# Changes to a minibinder against a DUF192 domain-containing protein

The target was the DUF192 domain-containing protein from Methanococcus voltae.

Target sequence: MSNSNKDCFEDNYYKILDDNILNNEFPKVTIFDNLMENNVKNDINNNKTLKINGKNFKVLYASNFVDRALGLMFRDINYDEALVFKYIFRKIHVHTCFMKYPIYIIFLNDDKVVDFTYLKPWSTYQSKEYSNMMVEFKDASLKN

Starting binder sequence: DERVRLILAVAERLIPVFRRVADRHNSERIRAKIEQLENLLDRFRNGDVSDEIIDAIADALESIVPDIREVQ

Modelled complex:
């Protein structure tokens, strides 16, 4: 038997996101630095959390050339994770070729959401506005 | 035939990425899989446009990616 509080929160959450898309509205997005991780590898501290319409997501950055080229093709992520791409300021063209699940995509100009869409596998999309960040995450309402 | 166009575009875009990884890690296994993918693309470019070749290109891409991720 599922956890009734968790299931209700998840169902309402994705209904709100779908309403945002239907009504040409944008989700509220904020980015927080996590203060719990001490980076001992001389790497940039990438321990950040995204809050999207009140739900926290662990940030996974597509930072190396392989991750940027492959994105979510041939891989999976958890429902509480979001893959983040950073760009020079441009219109962003995205495709979902070789994906096995649909995704929500948020496009940002710095901290301002400027476009938001939902893509099924084998689809293409170009952001409606110039953006320097793209956020991809899964639709947990489809899990069983 | 939009799916075919997408598969070919993805293959062409990814080959330089795969080659860079193979060279960085001196992986003969990845190089061999890249060569097979390139041979399939050459067959397609030379007129062998069958569904079997398109499926083989897609399968070759899917075969290479785990090797790429493993060495990262």
């Amino acid at each position: 038997m599922s956890n009734s509080n968790k299931d209700c929160f998840e169902d309402n959450y994705y209904k709100i996101l779908d309403d945002n898309i239907l009504n040409n509205e944008f989700p509220k997005v904020t980015i927080f630095d996590n203060l719990m991780e001490n980076n001992v590898k001389n790497d940039i501290n990438n321990n950040k959390t995204l809050k999207i319409n009140g739900k926290n997501f662990k940030v996974l950055y597509a930072s190396n050339f392989v991750d940027r080229a492959l994105g979510l093709m041939f891989r999976d992520i958890n429902y509480d994770e979001a893959l983040v791409f950073k760009y020079i300021f441009r219109k962003i063209h995205v495709h979902t070729c070789f994906m096995k699940y649909p995704i929500y995509i948020i496009f940002l100009n710095d901290d301002k959401v400027v476009d938001f869409t939902y893509l099924k596998p084998w689809s293409t999309y170009q952001s409606k506005e110039y953006s320097n960040m793209m956020v991809e995450f899964k639709d947990a309402s489809l899990k069983n | 035939d939009e799916r075919v166009r997408l598969i070919l575009a993805v293959a062409e875009r990814l080959i330089p990425v795969f080659r860079r990884v193979a060279d960085r890690h001196n992986s003969e296994r990845i190089r061999a899989k890249i060569e097979q993918l390139e041979n399939l693309l050459d067959r397609f470019r030379n007129g062998d446009v069958s569904d079997e070749i398109i499926d083989a290109i897609a399968d070759a891409l899917e075969s290479i990616v785990p090797d790429i991720r493993e060495v990262q």

Binding was never measured, and every structure and outcome described here came from computational prediction.

## Round 1

Val17Trp + Phe18Tyr + Glu62Tyr was applied to the starting design, the first parent. In binder helix 1, Val17 lay against target Phe65 and Ala69, and Phe18 grazed target Leu70; in helix 3, Glu62 met target Phe74. The variant ranked far lower and was discarded. It could not be placed reliably on the target, so crowding by the larger side chains was only a possible explanation.

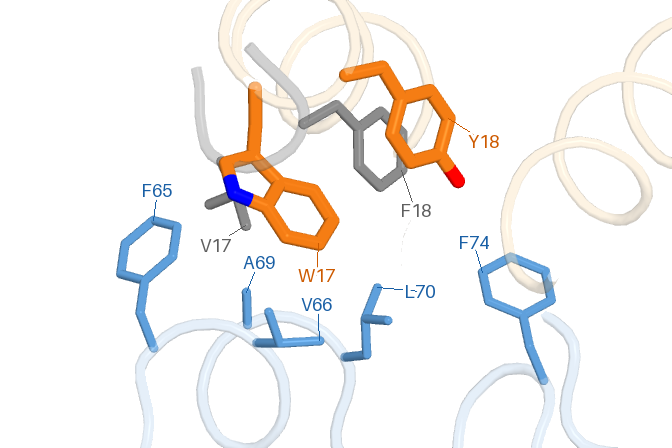
Val17Trp and Phe18Tyr, with old side chains gray, new ones orange, and target Phe65, Val66, Ala69, Leu70 and Phe74 blue. These views use one predicted model apiece and draw its polar contacts as dashes; the discussion ignores those that don't recur across predictions.

## Round 2

Val17Gln + Val21Tyr + Arg69Glu replaced the helix 1 valines touching target Phe65, along with a helix 3 arginine that met target Leu70 and Arg75 and hydrogen-bonded to the Met73 backbone. The ranking was essentially unchanged, and the parent was kept. The binder shifted: Gln17 and Tyr21 still reached target Phe65, but Glu69 had no stable partner. Gains and losses elsewhere may have balanced out.

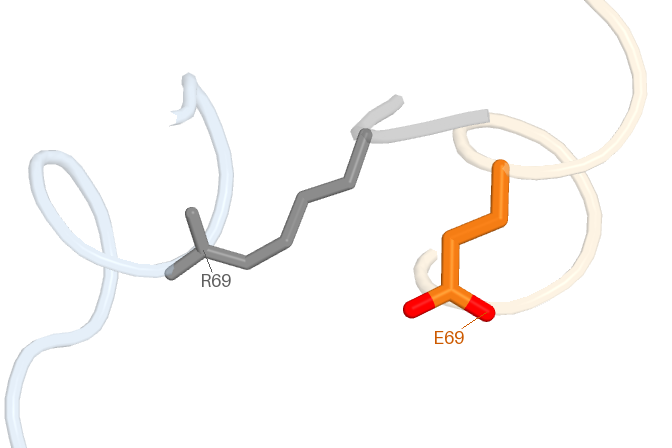
Arg69Glu, with the old binder overlaid on the new pose and no target residue near enough to draw.

## Round 3

Leu6Met + Ile68Val + Gln72Leu altered both ends of the binder. Leu6 in helix 1 had touched target Cys97, while Ile68 in helix 3 and Gln72 in the terminal loop rested on target Val66. This design ranked higher and became the parent.

Met6 kept the Cys97 contact and extended to target Trp122 and Ser123, while Val68 and Leu72 stayed on Val66. Elsewhere, binder Phe18 settled against target Leu70, and Arg69 lost its hold on target Leu70 and Met73. Methionine's flexible reach and a more hydrophobic neighbor for Val66 were plausible contributors, though no change was tested alone.

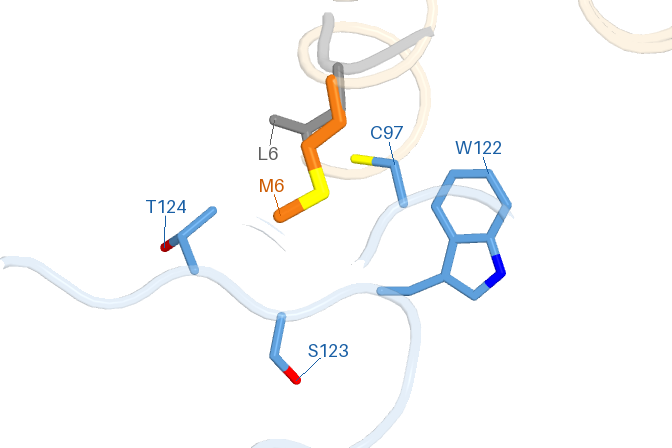
Leu6Met beside target Cys97, Trp122, Ser123 and Thr124.

## Round 4

Arg24Gln + Arg69Gln removed positive charges from helices 1 and 3. Binder Arg24 had touched target Phe65, and Arg69 formed a salt bridge with target Asp67 while lying near the similarly charged Arg75. The variant ranked about level with the parent and was not adopted. Gln24 still met Phe65, Gln69 only brushed Arg75, and binder Arg13 gained a hydrogen bond to target His95. Losing an attraction and a repulsion together may have had little net effect.

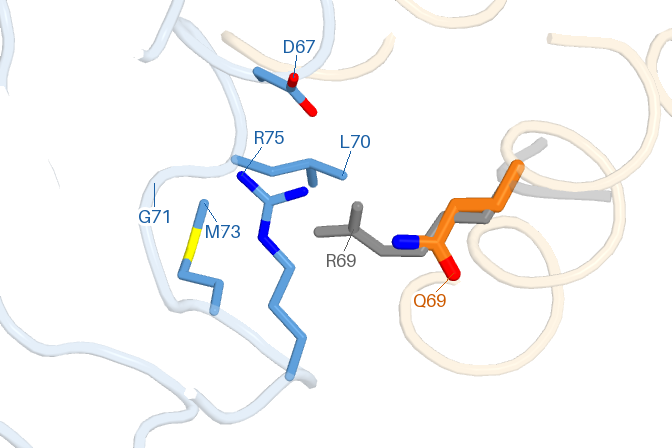
Arg69Gln with nearby target residues, including Asp67 and Arg75.

## Round 5

Ala11Ser + Arg13Tyr + Ala58Thr changed two helix 1 residues without stable target contacts, plus Ala58 in helix 3, which sat against target Phe98. The result ranked higher, and all three changes were carried forward.

Tyr13 lay against target Ala69 and hydrogen-bonded to its backbone and to target His95. Ser11 remained unengaged, and Thr58 stayed on Phe98. Binder Val10 and Leu61 also picked up target His95 and Phe74, respectively. Tyrosine, which pairs a flat packing surface with a hydroxyl group, offered the most visible explanation, but its contribution was not isolated.

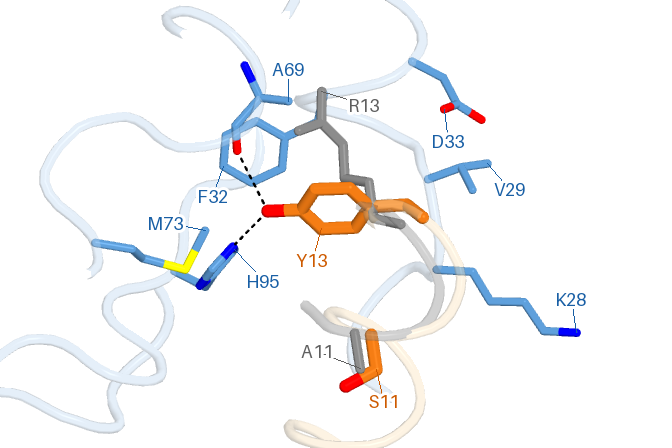
Arg13Tyr and Ala11Ser near target Ala69, Met73 and His95, with the old binder overlaid on the new pose.

## Round 6

Glu12Asp + Arg20Gln + Arg24Gln fell entirely within helix 1. Binder Arg20 had rested on target Phe65, Arg24 skimmed it, and Glu12 had no lasting contact. The design ranked far lower and was dropped. Gln20 scarcely reached Phe65, and neither Asp12 nor Gln24 engaged the target. Reduced cover for the aromatic ring may have mattered, although it hardly explained so large a fall.

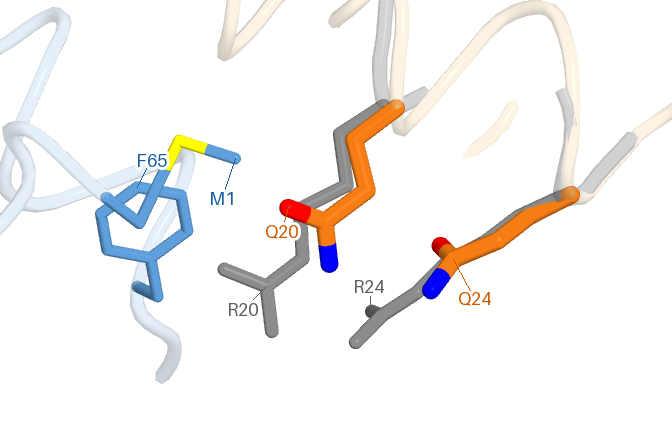
Arg20Gln and Arg24Gln with target Met1 and Phe65, the old binder overlaid on the new pose.

## Round 7

Glu12Gln + Tyr13Lys + Glu62Lys replaced the unengaged Glu12, the tyrosine bonded to target Ala69 and His95, and a glutamate that touched target Phe74 and formed a salt bridge with Lys100. It ranked lower than the parent, which was retained. Gln12 and Lys13 made no stable contacts, while Lys62 kept only Phe74. The lost hydrogen bonds, the charge reversal near Lys100, or both could have been responsible.

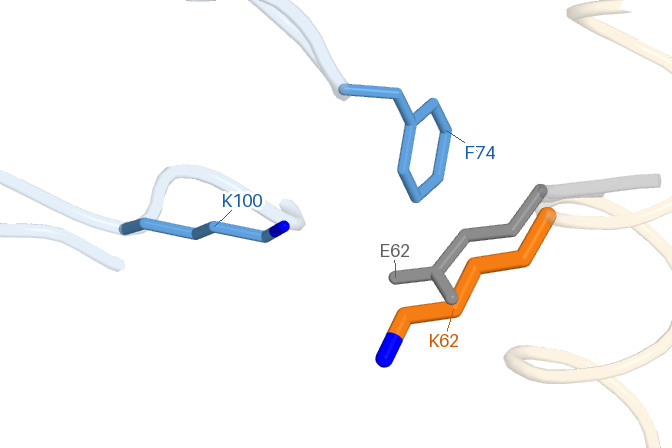
Glu62Lys beside target Phe74 and Lys100.

## Round 8

Tyr13Glu + Arg69Lys + Leu72Gln again exchanged the tyrosine facing target Ala69 and His95. Binder Arg69 had paired with target Asp67 near Arg75, and Leu72 touched target Val66. The ranking barely moved, so the parent stayed. Glu13 lost the tyrosine's contacts, Lys69 lost the salt bridge but remained near Arg75, and Gln72 still met Val66. Either Tyr13 was dispensable or another change offset its loss.

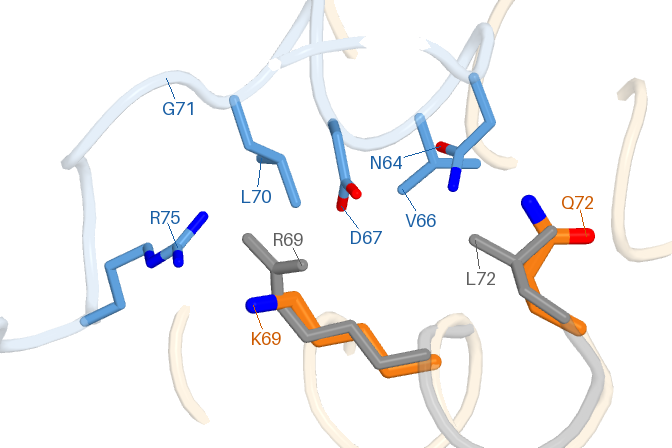
Arg69Lys and Leu72Gln near target Val66, Asp67, Leu70 and Arg75.

## Round 9

Before Ala9Tyr + Phe18His + Glu62Asn, Ala9 in helix 1 had no stable partner, Phe18 lay against target Leu70, and Glu62 engaged target Phe74 and Lys100. The variant ranked far lower and was set aside. No reliable arrangement of the complex emerged, leaving its contacts unknown. A more polar ring at position 18, lost charge at 62 and added bulk at 9 were all possible causes.

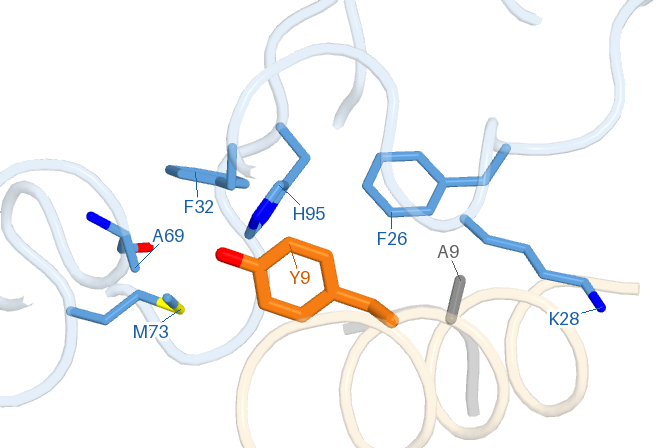
Ala9Tyr near target Phe26, Lys28, Phe32 and His95, with the variant overlaid on the parent's pose.

## Round 10

Ala9Arg + Val10Glu + Leu61Ala involved the unengaged Ala9 and two residues adjoining target Phe98. Val10 in helix 1 also touched target Met73, His95 and Cys97, and Leu61 in helix 3 touched target Phe74. A lower ranking left the parent in place. Arg9 found no partner, Glu10 lost His95, and Ala61 no longer reached Phe98. This largely nonpolar patch was probably ill suited to a carboxylate, a shortened side chain, or both.

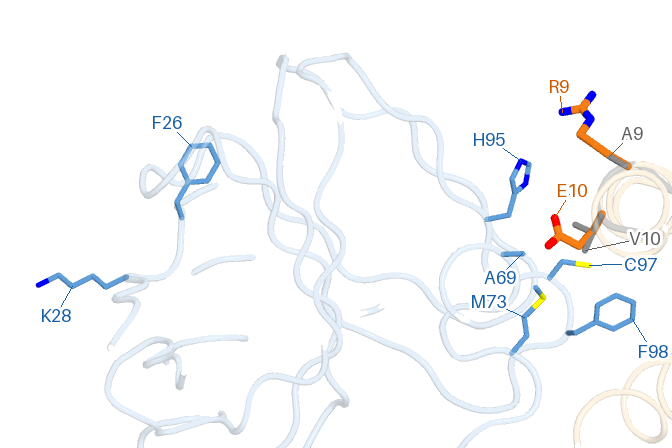
Val10Glu and Ala9Arg with target residues including Met73, His95, Cys97 and Phe98.

## Round 11

Ile7Leu + Arg20Lys + Arg24Ala modified helix 1, where Ile7 met target Phe98 and Trp122, Arg20 lay on target Phe65, and Arg24 grazed that ring. The design ranked lower and was not kept. Leu7 and Lys20 retained the same partners, while Ala24 had none. The contacts did not clearly explain the decline, though leucine's different branching might have fitted the aromatic residues less well.

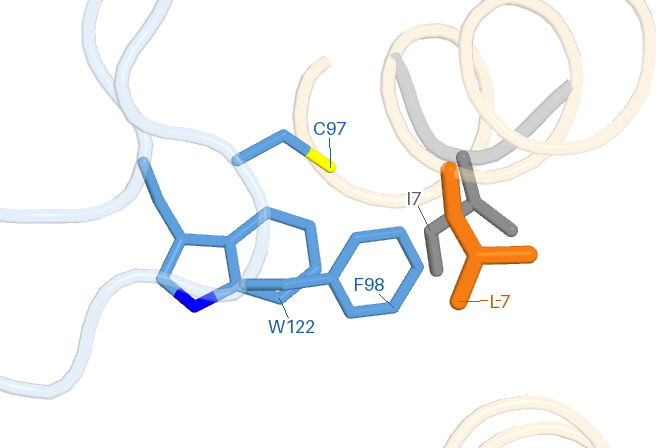
Ile7Leu beside target Cys97, Phe98 and Trp122.

## Round 12

Tyr13Trp + Thr58Lys enlarged the binder residue bonded to target Ala69 and His95 and the one resting on target Phe98. The pair ranked far lower and was rejected. Trp13 touched Ala69 without the hydrogen bonds, and Lys58 still met Phe98, but binder Val10 lost contact with that ring. Because losing Tyr13 had been tolerated in round 8, added bulk or disturbed packing around Phe98 seemed likelier than the missing bonds alone.

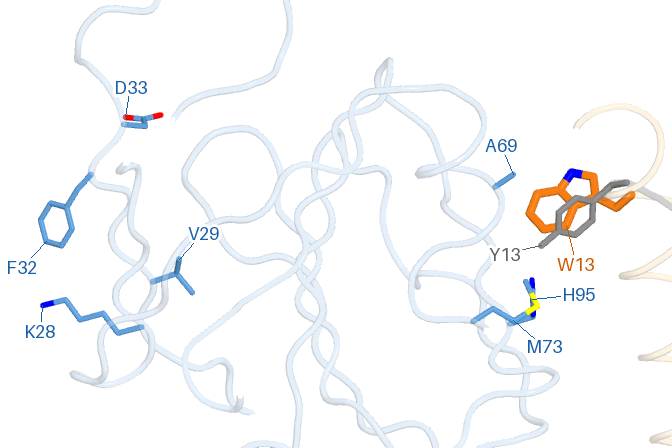
Tyr13Trp with target residues including Phe32, Ala69, Met73 and His95.

## Round 13

Ile54Gln + Arg69Lys lay in helix 3. Binder Ile54 had no persistent target contact, while Arg69 formed a salt bridge with target Asp67 close to Arg75. The variant ranked higher and took over as parent. Gln54 made no stable contact either, and Lys69 gave up the salt bridge while staying near Arg75, so the contacts did not explain the gain. A benefit from Lys69 would have fitted compensation in round 8, but Gln54 could equally have contributed here.

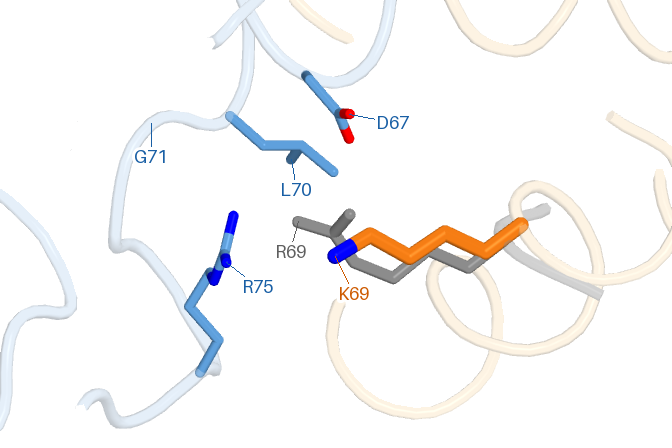
Arg69Lys near target Asp67, Leu70, Gly71 and Arg75.

## Round 14

Arg3Lys + Phe18Trp changed helix 1 residues that touched target Trp122 and Leu70, respectively. This combination ranked lower than the new parent and went no further. Lys3 stayed on Trp122, and Trp18 reached target Val66 as well as Leu70. Despite the added contact, the larger ring may have been awkward to accommodate.

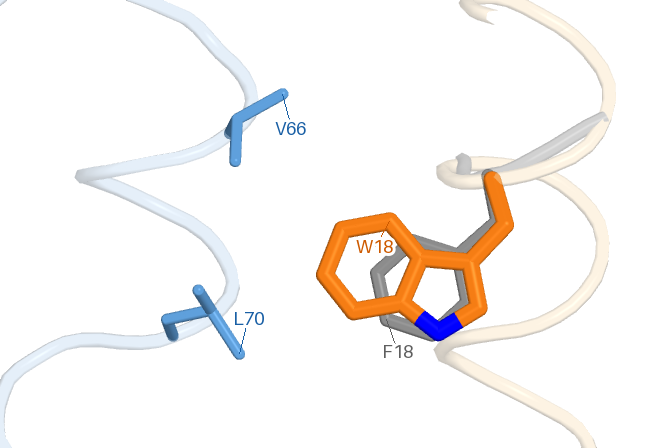
Phe18Trp beside target Val66 and Leu70, with the old binder overlaid on the new pose.

## Round 15

Leu14Met + Arg20Lys also concerned helix 1, where Leu14 nestled against target Ala69, Leu70 and Met73, and Arg20 met target Phe65. The two designs ranked about equally, and the parent was retained. Both new side chains kept those partners. Binder Lys69 gained a salt bridge to target Asp67, while binder Phe18 and Val65 lost target Leu70 and Phe74, respectively, suggesting a roughly even trade.

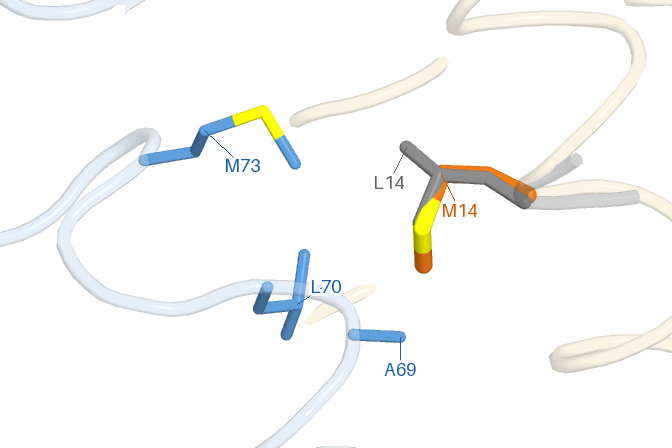
Leu14Met against target Ala69, Leu70 and Met73.

## Round 16

Arg3Lys + Leu14Thr + Leu61Phe altered the binder residues facing target Trp122, the Ala69/Leu70/Met73 patch, and Phe74 and Phe98, respectively. There was no appreciable change in rank, and the variant was not adopted. Lys3 and Phe61 held their contacts, Thr14 only skimmed Leu70 and Met73, and binder Ile57 gained Phe98. Extra packing from helix 3 may have offset the smaller residue at 14. Tolerance of Lys3 here also pointed toward Trp18 as the liability in round 14.

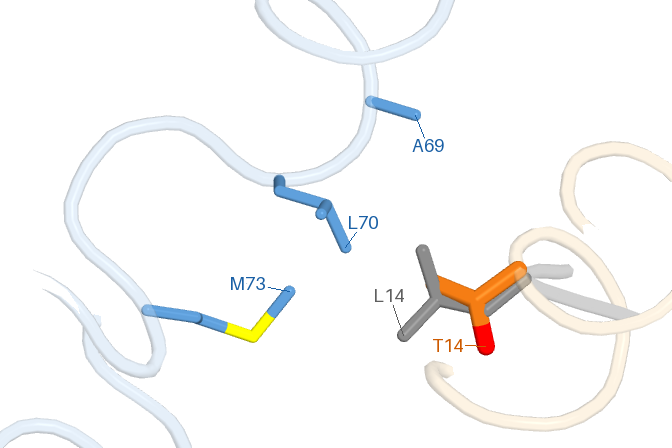
Leu14Thr with target Ala69, Leu70 and Met73.

## Round 17

Phe18Trp + Thr58Val replaced the binder's ring on target Leu70 and its threonine on target Phe98. The design ranked far lower, and neither change was kept. Trp18 again spanned target Val66 and Leu70, Val58 remained on Phe98, and binder Met6 gained target Thr124. These contacts did not account for the drop. A second decline with Trp18 suggested a poor fit, and removing the hydroxyl at 58 may have added to it.

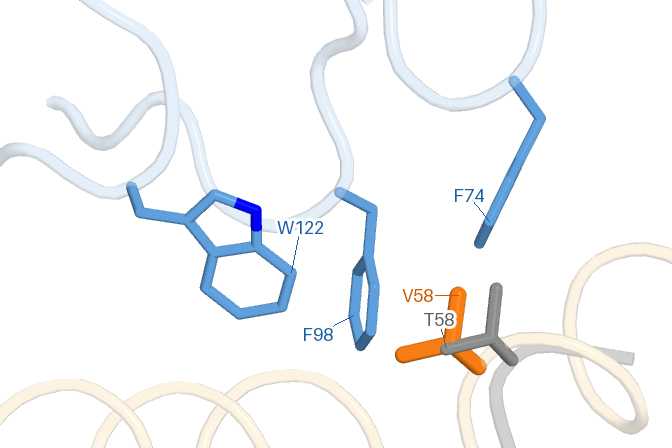
Thr58Val near target Phe74, Phe98 and Trp122.

## Round 18

Arg3Leu + Glu62Asp + Leu72Met affected Arg3 on target Trp122, Glu62 on target Phe74 and Lys100, and Leu72 on target Val66. It ranked lower, leaving the parent unchanged. Leu3 kept Trp122 and Met72 added target Asn64, but Asp62 held only Phe74, and binder Tyr13 lost its bond to the target Ala69 backbone. Aspartate was perhaps too short to sustain the salt bridge.

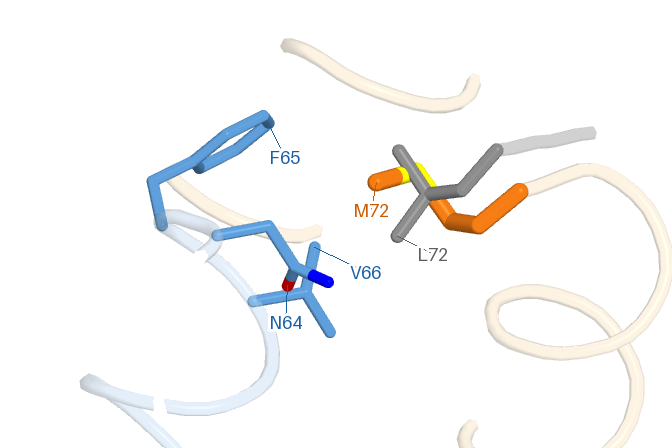
Leu72Met beside target Asn64, Phe65 and Val66.

## Round 19

Ile7Asn + Val21Ile + Glu62Ala exchanged binder residues contacting target Phe98 and Trp122, Phe65, and Phe74 and Lys100, respectively. The variant ranked lower and was discarded. Asn7 kept its neighbors and Ile21 added target Val66, but Ala62 could not form the salt bridge, and binder Tyr13 again lost its backbone bond to target Ala69. Those losses, or a polar amide among aromatic rings, could have explained the result.

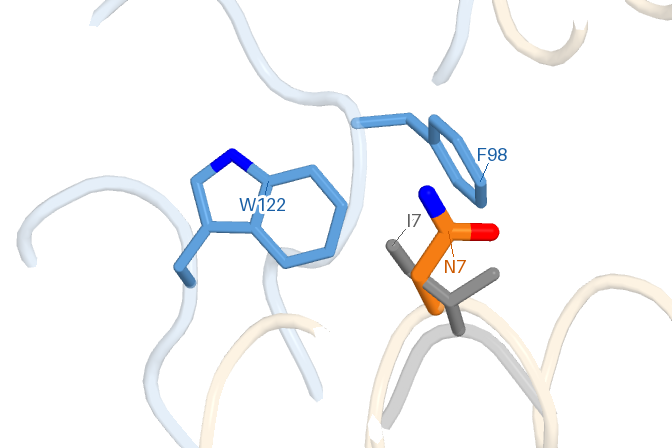
Ile7Asn against target Phe98 and Trp122.

## What the predictions favored

The best design came from round 13 and ranked far higher than the start, with a confidently predicted interface. It carried Leu6Met + Ala11Ser + Arg13Tyr + Ile54Gln + Ala58Thr + Ile68Val + Arg69Lys + Gln72Leu.

Final binder sequence: DERVRMILAVSEYLIPVFRRVADRHNSERIRAKIEQLENLLDRFRNGDVSDEIQDAITDALESIVPDVKEVL

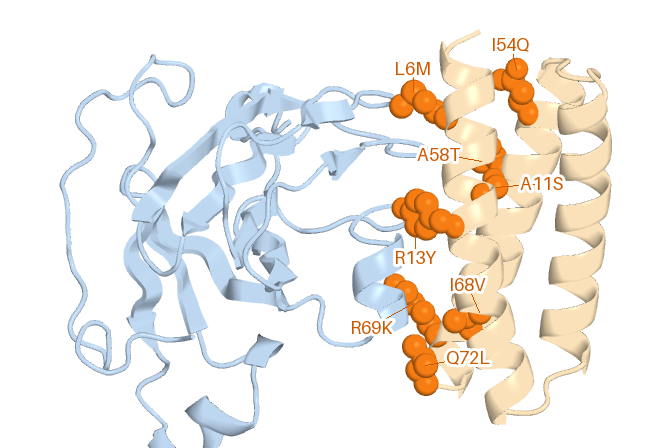
The final complex, with the target pale blue, the binder pale orange, and side chains differing from the start shown as orange spheres.

The predictions favored a mostly hydrophobic face on helices 1 and 3, although grouped changes made each positional preference an inference. Binder Met6, Ile7, Val10, Thr58 and Leu61 covered the target surface around Cys97, Phe98 and Trp122. Binder Leu14, Val17, Phe18, Val21, Val65, Val68 and Leu72 covered the target stretch from Phe65 to Phe74, with a long arginine or lysine at position 20 lying on Phe65.

The preferred polar features were Glu62, reaching target Lys100, and, less certainly, Tyr13, hydrogen-bonding to target Ala69 and His95. Binder positions 14 and 69 tolerated several side chains, and a salt bridge to target Asp67 was not required.

Every variant that replaced binder Phe18 or Glu62 ranked lower, as did those replacing Ile7 or Thr58. The predictions therefore favored keeping these residues and avoiding charge at position 10, glutamine at 20, and tryptophan at 13 or 18.